The starting design was a nanobody (VHH) modelled against a CoA-binding protein from Burkholderiaceae.

Target sequence: MTVRNLDAVFQPKSVAVIGASQRAGSIGNMVWQRLIEGGFDGPLFAVNPRHAGEFAQFDGRPVVADAGDLPEAPTVALICTRPSTWPALVHRLGGMGTRAAIILGEVKNDEDRADLRHALAAARPHLLRIVGPGSLGA

Starting nanobody sequence: EVQLVESGGGLVQTGDSLRLSCAASGSISDFIAAAWFRQAPGKQRELVARVQDDDSITYADFAKVRFTISRDTAKQTVYLQMSSLRPEDTAVYYCAVRARYGLYWGQGTQVTVSS

Folding the sequences together gives this model.
């Protein structure tokens, strides 16, 4: 990881929350609300296929259906979706040029652990930093 | 920072016309589209009209004949000219603007059409 990738995690220029939600109690809602309440003033996008639309908003910010619908690679992606989605997401984000992906979902079983391993492998060719729920040995 | 302010609403009679305006308080870079929506009490918000950066326009079926959307790019203002108003047009009217990196909604203006 380069110094520039480390700076992207601590001072992101743009953020996408994949699996952002308005449902109280969900991880996607907690993450989204902390960014809104924390006053992040850069480009911030929610990714939520169910609630997406050209004029759709969560808290004044755009909601798109897929990471591919973003106008450019987010500097940091916060991943709040299930483990089965992680390898494809990380592959997509890495190919787009995202600097870091922060995985906020839980690893509960061996299938989830395999999905995490596949996501870590998908990140390597793109030098995409994964900040995850477990260590590499978890 | 950028705020959209709707104006031109009010109480009118069946058959009247109104022109709604939606002005941006600051610069909007990389404009993509603007739209008017409306929401009557107890109903879902619905599209009225939409105009894109290439000036292509989409109207809801109920608006095709009686309403006209337009924009003044120099004033950063979007208009909705409403003609032949009917009681069922009573609603709060909202404007929205989508830009490449931003999305802006106004607070709405009330239109009430009496019999």
């Amino acid at each position: 990881m380069t110094v520039r990738n480390l700076d992207a995690v601590f001072q992101p220029k743009s953020v996408a929350v994949i699996g952002a939600s308005q449902r109280a109690g969900s991880i996607g809602n907690m993450v989204w609300q902390r960014l809104i309440e924390g006053g992040f003033d850069g480009p911030l996008f929610a990714v939520n296929p169910r609630h997406a639309g050209e004029f759709a908003q969560f808290d004044g910010r755009p909601v798109v259906a897929d990471a591919g619908d973003l106008p450019e690679a987010p500097t940091v992606a916060l991943i709040c979706t299930r483990p089965s989605t992680w390898p494809a997401l990380v592959h997509r984000l890495g190919g787009m040029g995202t600097r870091a992906a922060i995985i906020l979902g839980e690893v509960k079983n061996d299938e989830d652990r395999a999905d995490l391993r596949h996501a870590l492998a998908a990140a390597r060719p793109h030098l995409l930093r994964i900040v995850g729920p477990g260590s590499l040995g978890a | 920072e950028v705020q959209l302010v709707e104006s031109g609403g009010g109480l009118v009679q069946t058959g009247d016309s109104l022109r709604l305006s939606c002005a941006a308080s600051g610069s909007i870079s990389d404009f993509i589209a603007a739209a008017w929506f409306r929401q009557a009490p107890g109903k879902q918000r619905e599209l009225v009209a939409r105009v894109q950066d290439d000036d292509s326009i989409t109207y809801a079926d109920f608006a095709k004949v009686r309403f006209t959307i337009s924009r003044d790019t120099a004033k950063q203002t979007v208009y909705l000219q409403m003609s032949s108003l009917r009681p069922e047009d009573t609603a709060v009217y909202y404007c929205a603007v989508r830009a490449r990196y931003g999305l802006y909604w106004g607070q709405g203006t009330q239109v009430t059409v009496s019999s």

Residues are numbered sequentially along each chain, rather than by an antibody scheme. All structures were predicted, and every effect described here came from comparing computed interfaces, not from experiment.

The nanobody sat mainly against target loops, gathering Ala35 (CDR1), Phe37 (framework), Arg50 (CDR2) and Ala96, Arg98 and Leu103 (CDR3) around the target's Phe55. Arg50 formed a salt bridge with target Glu54, while Arg98 and framework Trp105 hydrogen-bonded to the target backbone at Glu54 and Phe55, respectively. Further along CDR3, Arg100 and Tyr101 reached the target's Pro71 and Glu72. Each candidate carried substitutions in the nanobody and was compared with the parent sequence, meaning the best design up to that point.

## Candidate 1: positions 32, 33 and 96

With I32L+A33G+A96N, the modelled interface deteriorated sharply, and no reliable pose emerged. In the parent, CDR1 residues Ile32 and Ala33 only grazed target Glu54, but Ala96 lay against target Phe55. A polar amide may have suited that aromatic surface poorly, or glycine may have loosened CDR1; the effects could not be separated.

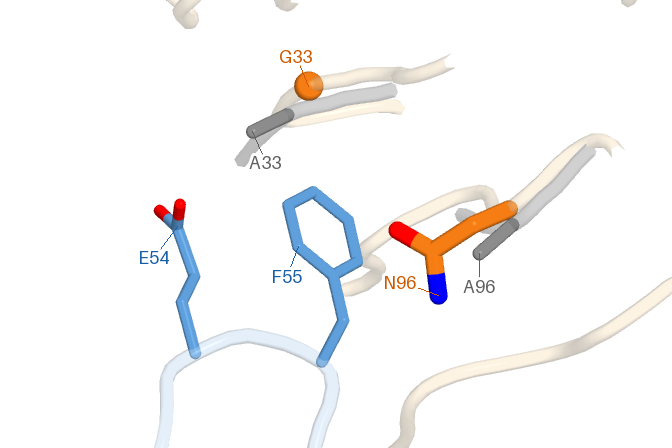
A96N and A33G, overlaid on the parent's pose near target Glu54 and Phe55, with old side chains gray, new ones orange and target residues blue. In every panel, a dashed line is a polar contact in that particular model; the text goes by what most predictions agree on, which may be fewer bonds.

## Candidate 2: position 97

V97A left the modelled interface essentially unchanged. Valine and alanine both merely brushed target Phe55, so shortening this CDR3 side chain apparently sacrificed little. The parent was retained.

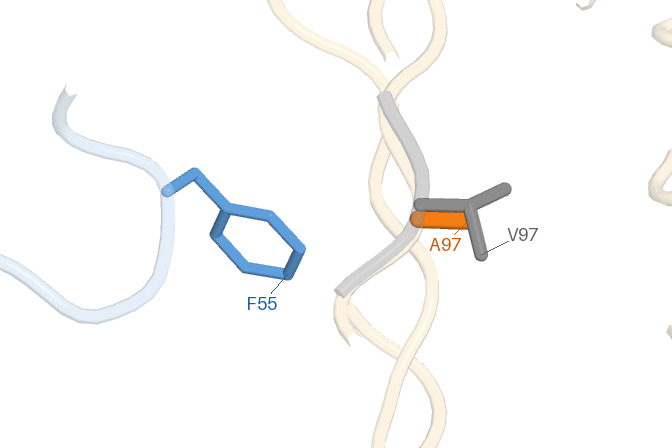
V97A beside target Phe55.

## Candidate 3: positions 50, 100 and 101

R50H+R100P+Y101D caused a severe deterioration, leaving the model without a convincing placement. The substitutions removed the side chains that had bonded to target Glu54, Pro71 and Glu72. Aspartate also introduced negative charge near Glu72, and proline may have constrained CDR3. Any of these could have contributed.

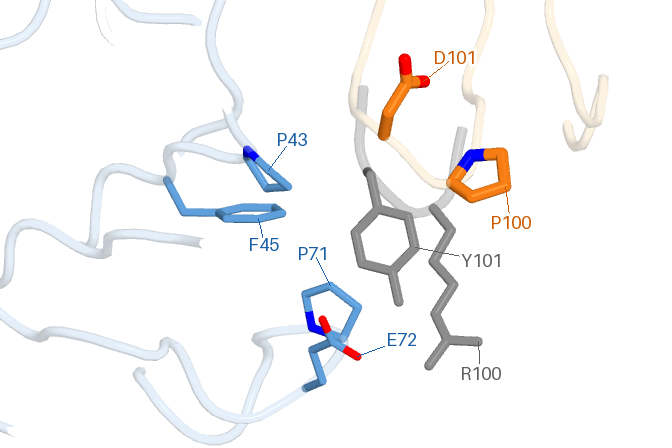
Y101D and R100P, overlaid on the parent's pose near target Pro43, Phe45, Pro71 and Glu72.

## Candidate 4: positions 33, 50 and 103

The modelled interface also deteriorated greatly with A33D+R50N+L103G, and the pose became uncertain. Aspartate put an acid near target Glu54, while asparagine could not replace Arg50's salt bridge to it. Glycine removed the leucine side chain that had rested on target Phe55, Gln57 and Pro62. Both charge pairing and packing probably suffered.

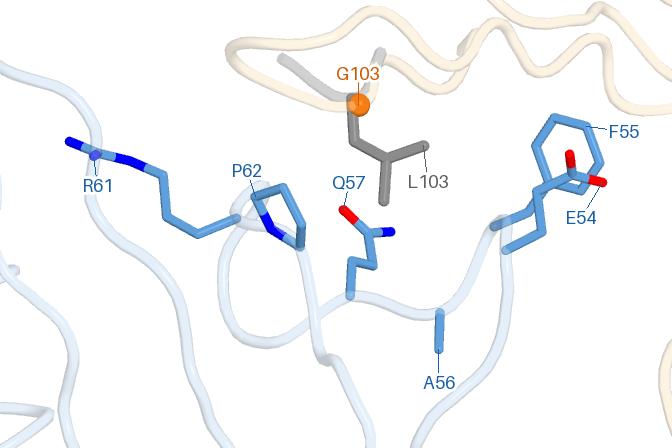
L103G, overlaid on the parent's pose near target Phe55, Gln57 and Pro62.

## Candidate 5: position 100

R100K made no appreciable difference and was not adopted. Lysine kept the contact with target Pro71 but lacked arginine's hydrogen bond to its backbone, suggesting that this bond was dispensable.

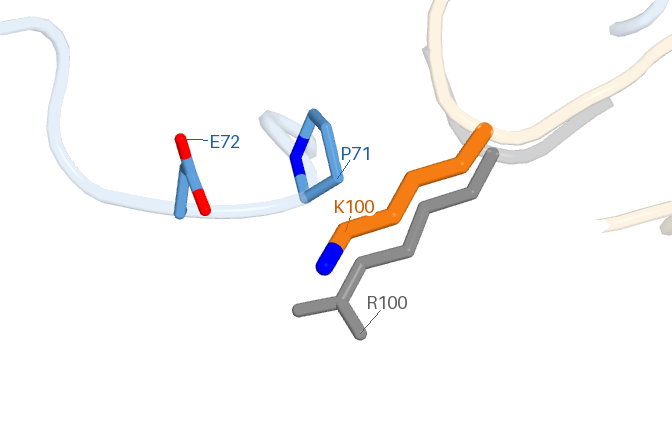
R100K beside target Pro71 and Glu72.

## Candidate 6: position 100

With R100E, the modelled interface deteriorated. Like lysine, glutamate touched target Pro71 without the hydrogen bond. Charge was therefore the likelier cause, since an acidic side chain now lay near target Glu72.

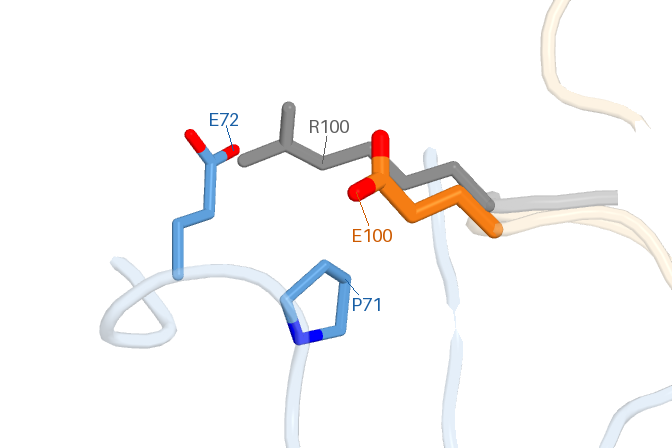
R100E beside target Pro71 and Glu72.

## Candidate 7: positions 33, 100 and 102

A33I+R100K+G102R improved the modelled interface, and this candidate became the parent sequence. Ile33 packed against target Glu54 and Phe55, which alanine had scarcely reached. Lys100 again lacked the bond to Pro71 but now formed a salt bridge with target Glu72. Where Gly102 had offered almost no contact, Arg102 lay against target Arg61, despite their like charges.

Elsewhere, Arg98 gained a hydrogen bond to the backbone of target Gly53, and the backbone of Leu103 bonded to that of target Gly60. Arg98 lost its packing on Phe55, as did Tyr101 on Pro71. Because R100K alone had been neutral, the gain probably required at least one of the other substitutions.

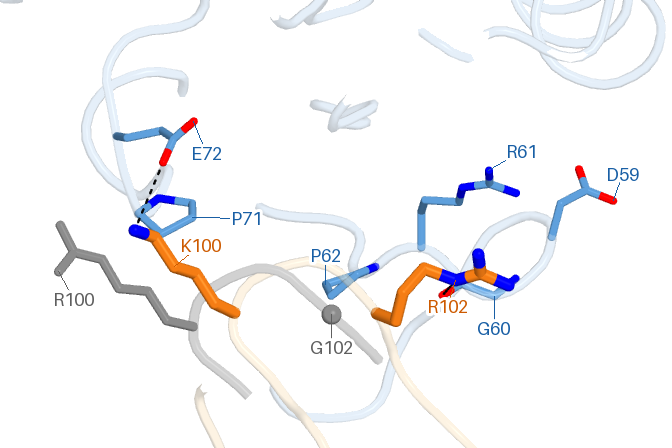
R100K and G102R with target Gly60, Arg61, Pro71 and Glu72.

## Candidate 8: positions 35, 102 and 103

A35M+R102A+L103I produced a large deterioration. Met35 still touched target Phe55, although its extra bulk may have crowded the ring. Ala102 removed the like-charge pairing with target Arg61, but also the packing against it. Ile103 kept the backbone bond to target Gly60, yet both it and Arg98 lost contact with target Pro62. No single cause could be assigned.

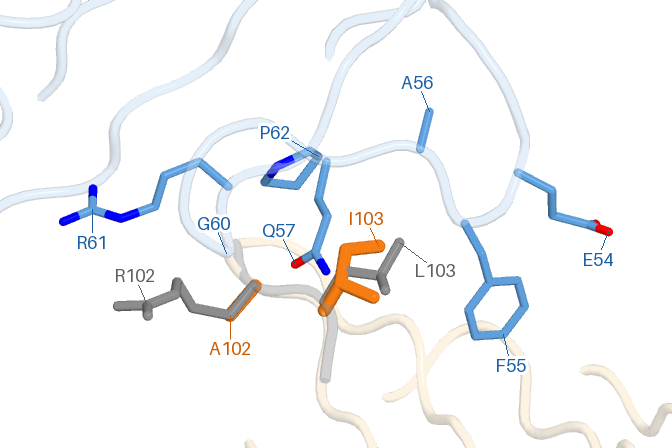
L103I and R102A with target Phe55, Gln57, Gly60, Arg61 and Pro62.

## Candidate 9: positions 34, 101 and 103

After A34S+Y101N+L103I, the modelled interface was about the same, so the parent stood. Ser34 in CDR1, like alanine, hardly met target Phe55. Asn101 retained target Pro43 but gave up tyrosine's contacts with Phe45 and Glu72, including the hydrogen bond. Ile103 preserved leucine's contacts, showing that isoleucine could be accommodated.

Arg98 exchanged its contacts with target Gly53 and Pro62 for packing on Phe55, and Trp105 gained packing and a hydrogen bond there. These gains may have offset the losses.

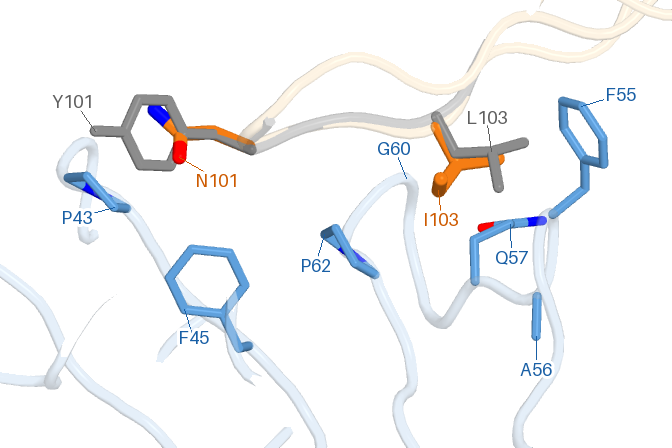
L103I and Y101N with target Pro43, Phe45, Phe55, Gln57 and Pro62.

## Candidate 10: position 98

R98S alone made the modelled interface deteriorate markedly. Arginine had hydrogen-bonded to the target backbone at Gly53 and Glu54 and rested against Pro62, whereas serine only packed on Phe55. Its short side chain presumably could not reach the carbonyl oxygens that suit arginine's guanidinium group. A new contact between Leu103 and target Ala56 did not compensate.

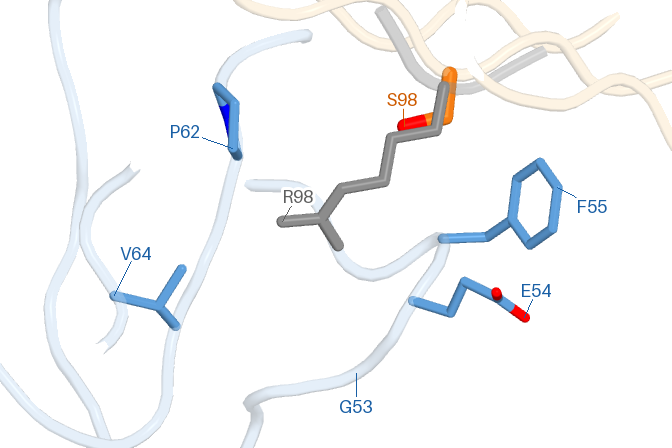
R98S with target Gly53, Glu54, Phe55 and Pro62.

## Candidate 11: position 101

Y101I led to a deterioration. Isoleucine preserved packing on target Pro43 and Phe45 but lost both the packing and the hydrogen bond with Glu72. A purely nonpolar, branched side chain may have suited this partly charged patch less well. Candidate 9 had lost the same bond without net cost, however, so the bond did not appear essential.

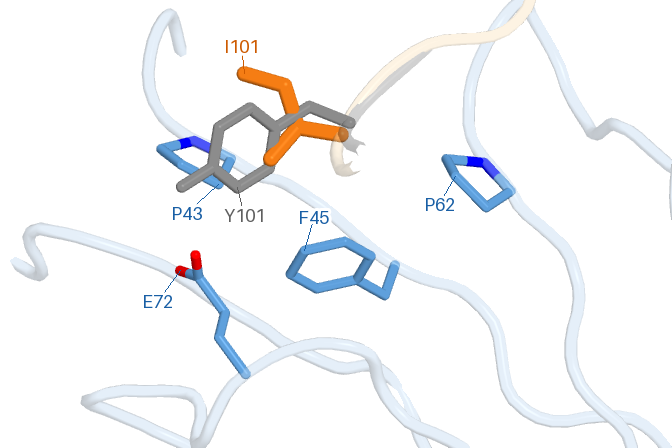
Y101I with target Pro43, Phe45 and Glu72.

## Candidate 12: position 33

The modelled interface deteriorated steeply with I33F. Phenylalanine touched target Glu54 and Phe55 just as isoleucine had, but Arg98 lost its bond to target Gly53 and Leu103 lost contact with target Pro62. Although Trp105 gained packing on Phe55, the larger ring had perhaps disturbed the neighbouring fit. The contacts did not fully explain the size of the effect.

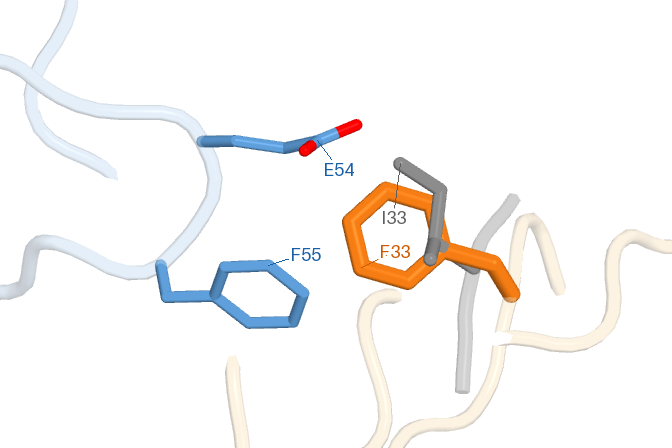
I33F beside target Glu54 and Phe55.

## Candidate 13: position 98

R98A brought a large deterioration. Like serine, alanine touched target Phe55 but lost the hydrogen bonds to Gly53 and Glu54 and the contact with Pro62. Since small polar and small nonpolar replacements fared alike, arginine's reach and hydrogen-bonding capacity seemed to be what mattered.

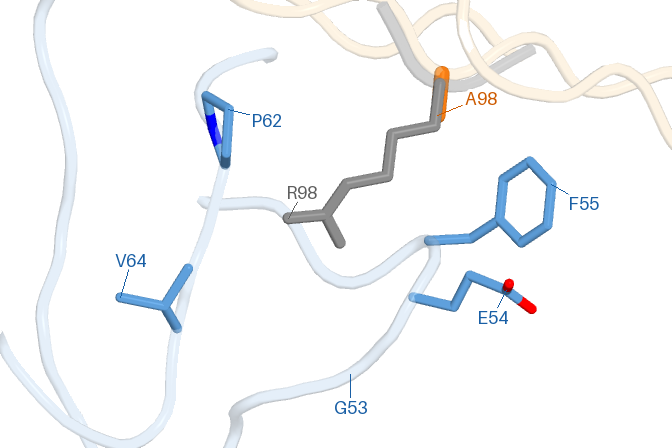
R98A with target Gly53, Glu54, Phe55 and Pro62.

## Candidate 14: position 102

With R102W, the modelled interface improved, and the substitution entered the parent sequence. Tryptophan kept the packing on target Arg61, extended it to Gly60 and removed the pairing of like charges. A broad, uncharged indole ring can lie favorably against both arginine and exposed backbone, which plausibly accounted for the gain.

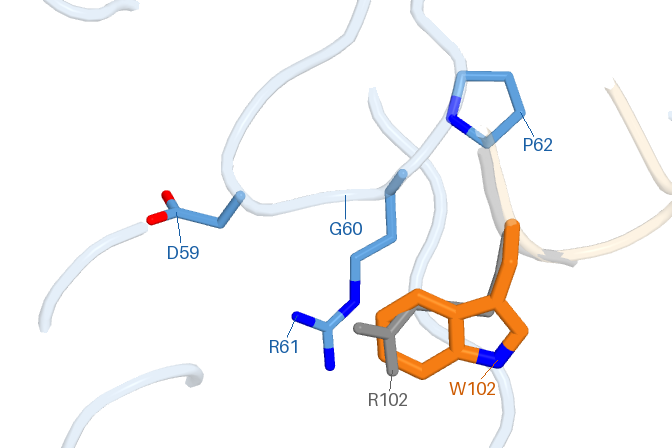
R102W with target Gly60 and Arg61.

## Candidate 15: position 102

W102Q caused the modelled interface to deteriorate, so tryptophan was kept. Glutamine was also uncharged, but only skimmed target Gly60, Arg61 and Pro62. This suggested that tryptophan contributed through packing as well as by avoiding repulsion.

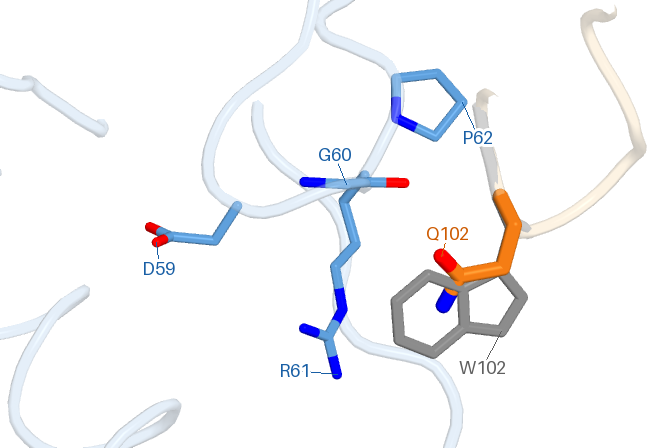
W102Q with target Gly60, Arg61 and Pro62.

## The resulting design

The best design was candidate 14, which differed from the start by A33I+R100K+G102W. Its modelled interface was greatly improved and confidently predicted, although actual binding remained untested.

Final nanobody sequence: EVQLVESGGGLVQTGDSLRLSCAASGSISDFIIAAWFRQAPGKQRELVARVQDDDSITYADFAKVRFTISRDTAKQTVYLQMSSLRPEDTAVYYCAVRAKYWLYWGQGTQVTVSS

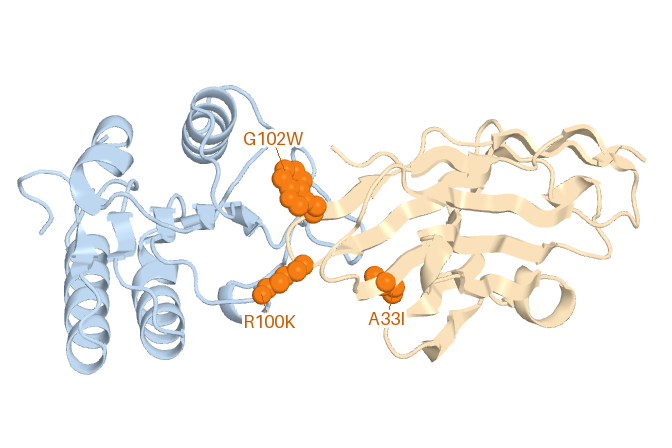
The final complex, with the target pale blue, the nanobody pale orange and side chains differing from the start shown as orange spheres.

The predictions favored a nonpolar enclosure for target Phe55, supplied by binder Ile33, Ala35, Phe37, Ala96 and Leu103. They supported arginine at binder position 98 to engage the backbone of target Gly53 and Glu54, and a large aromatic at 102 to cover target Gly60 and Arg61. Near target Glu72, they preferred a positive side chain at 100, and tyrosine over isoleucine at 101. Binder Arg50 retained its salt bridge with target Glu54, though it was never substituted alone.

The changes to avoid, by these predictions, were small side chains at binder position 98, an acid at 100 and phenylalanine at 33, along with giving up the tryptophan at 102 for glutamine.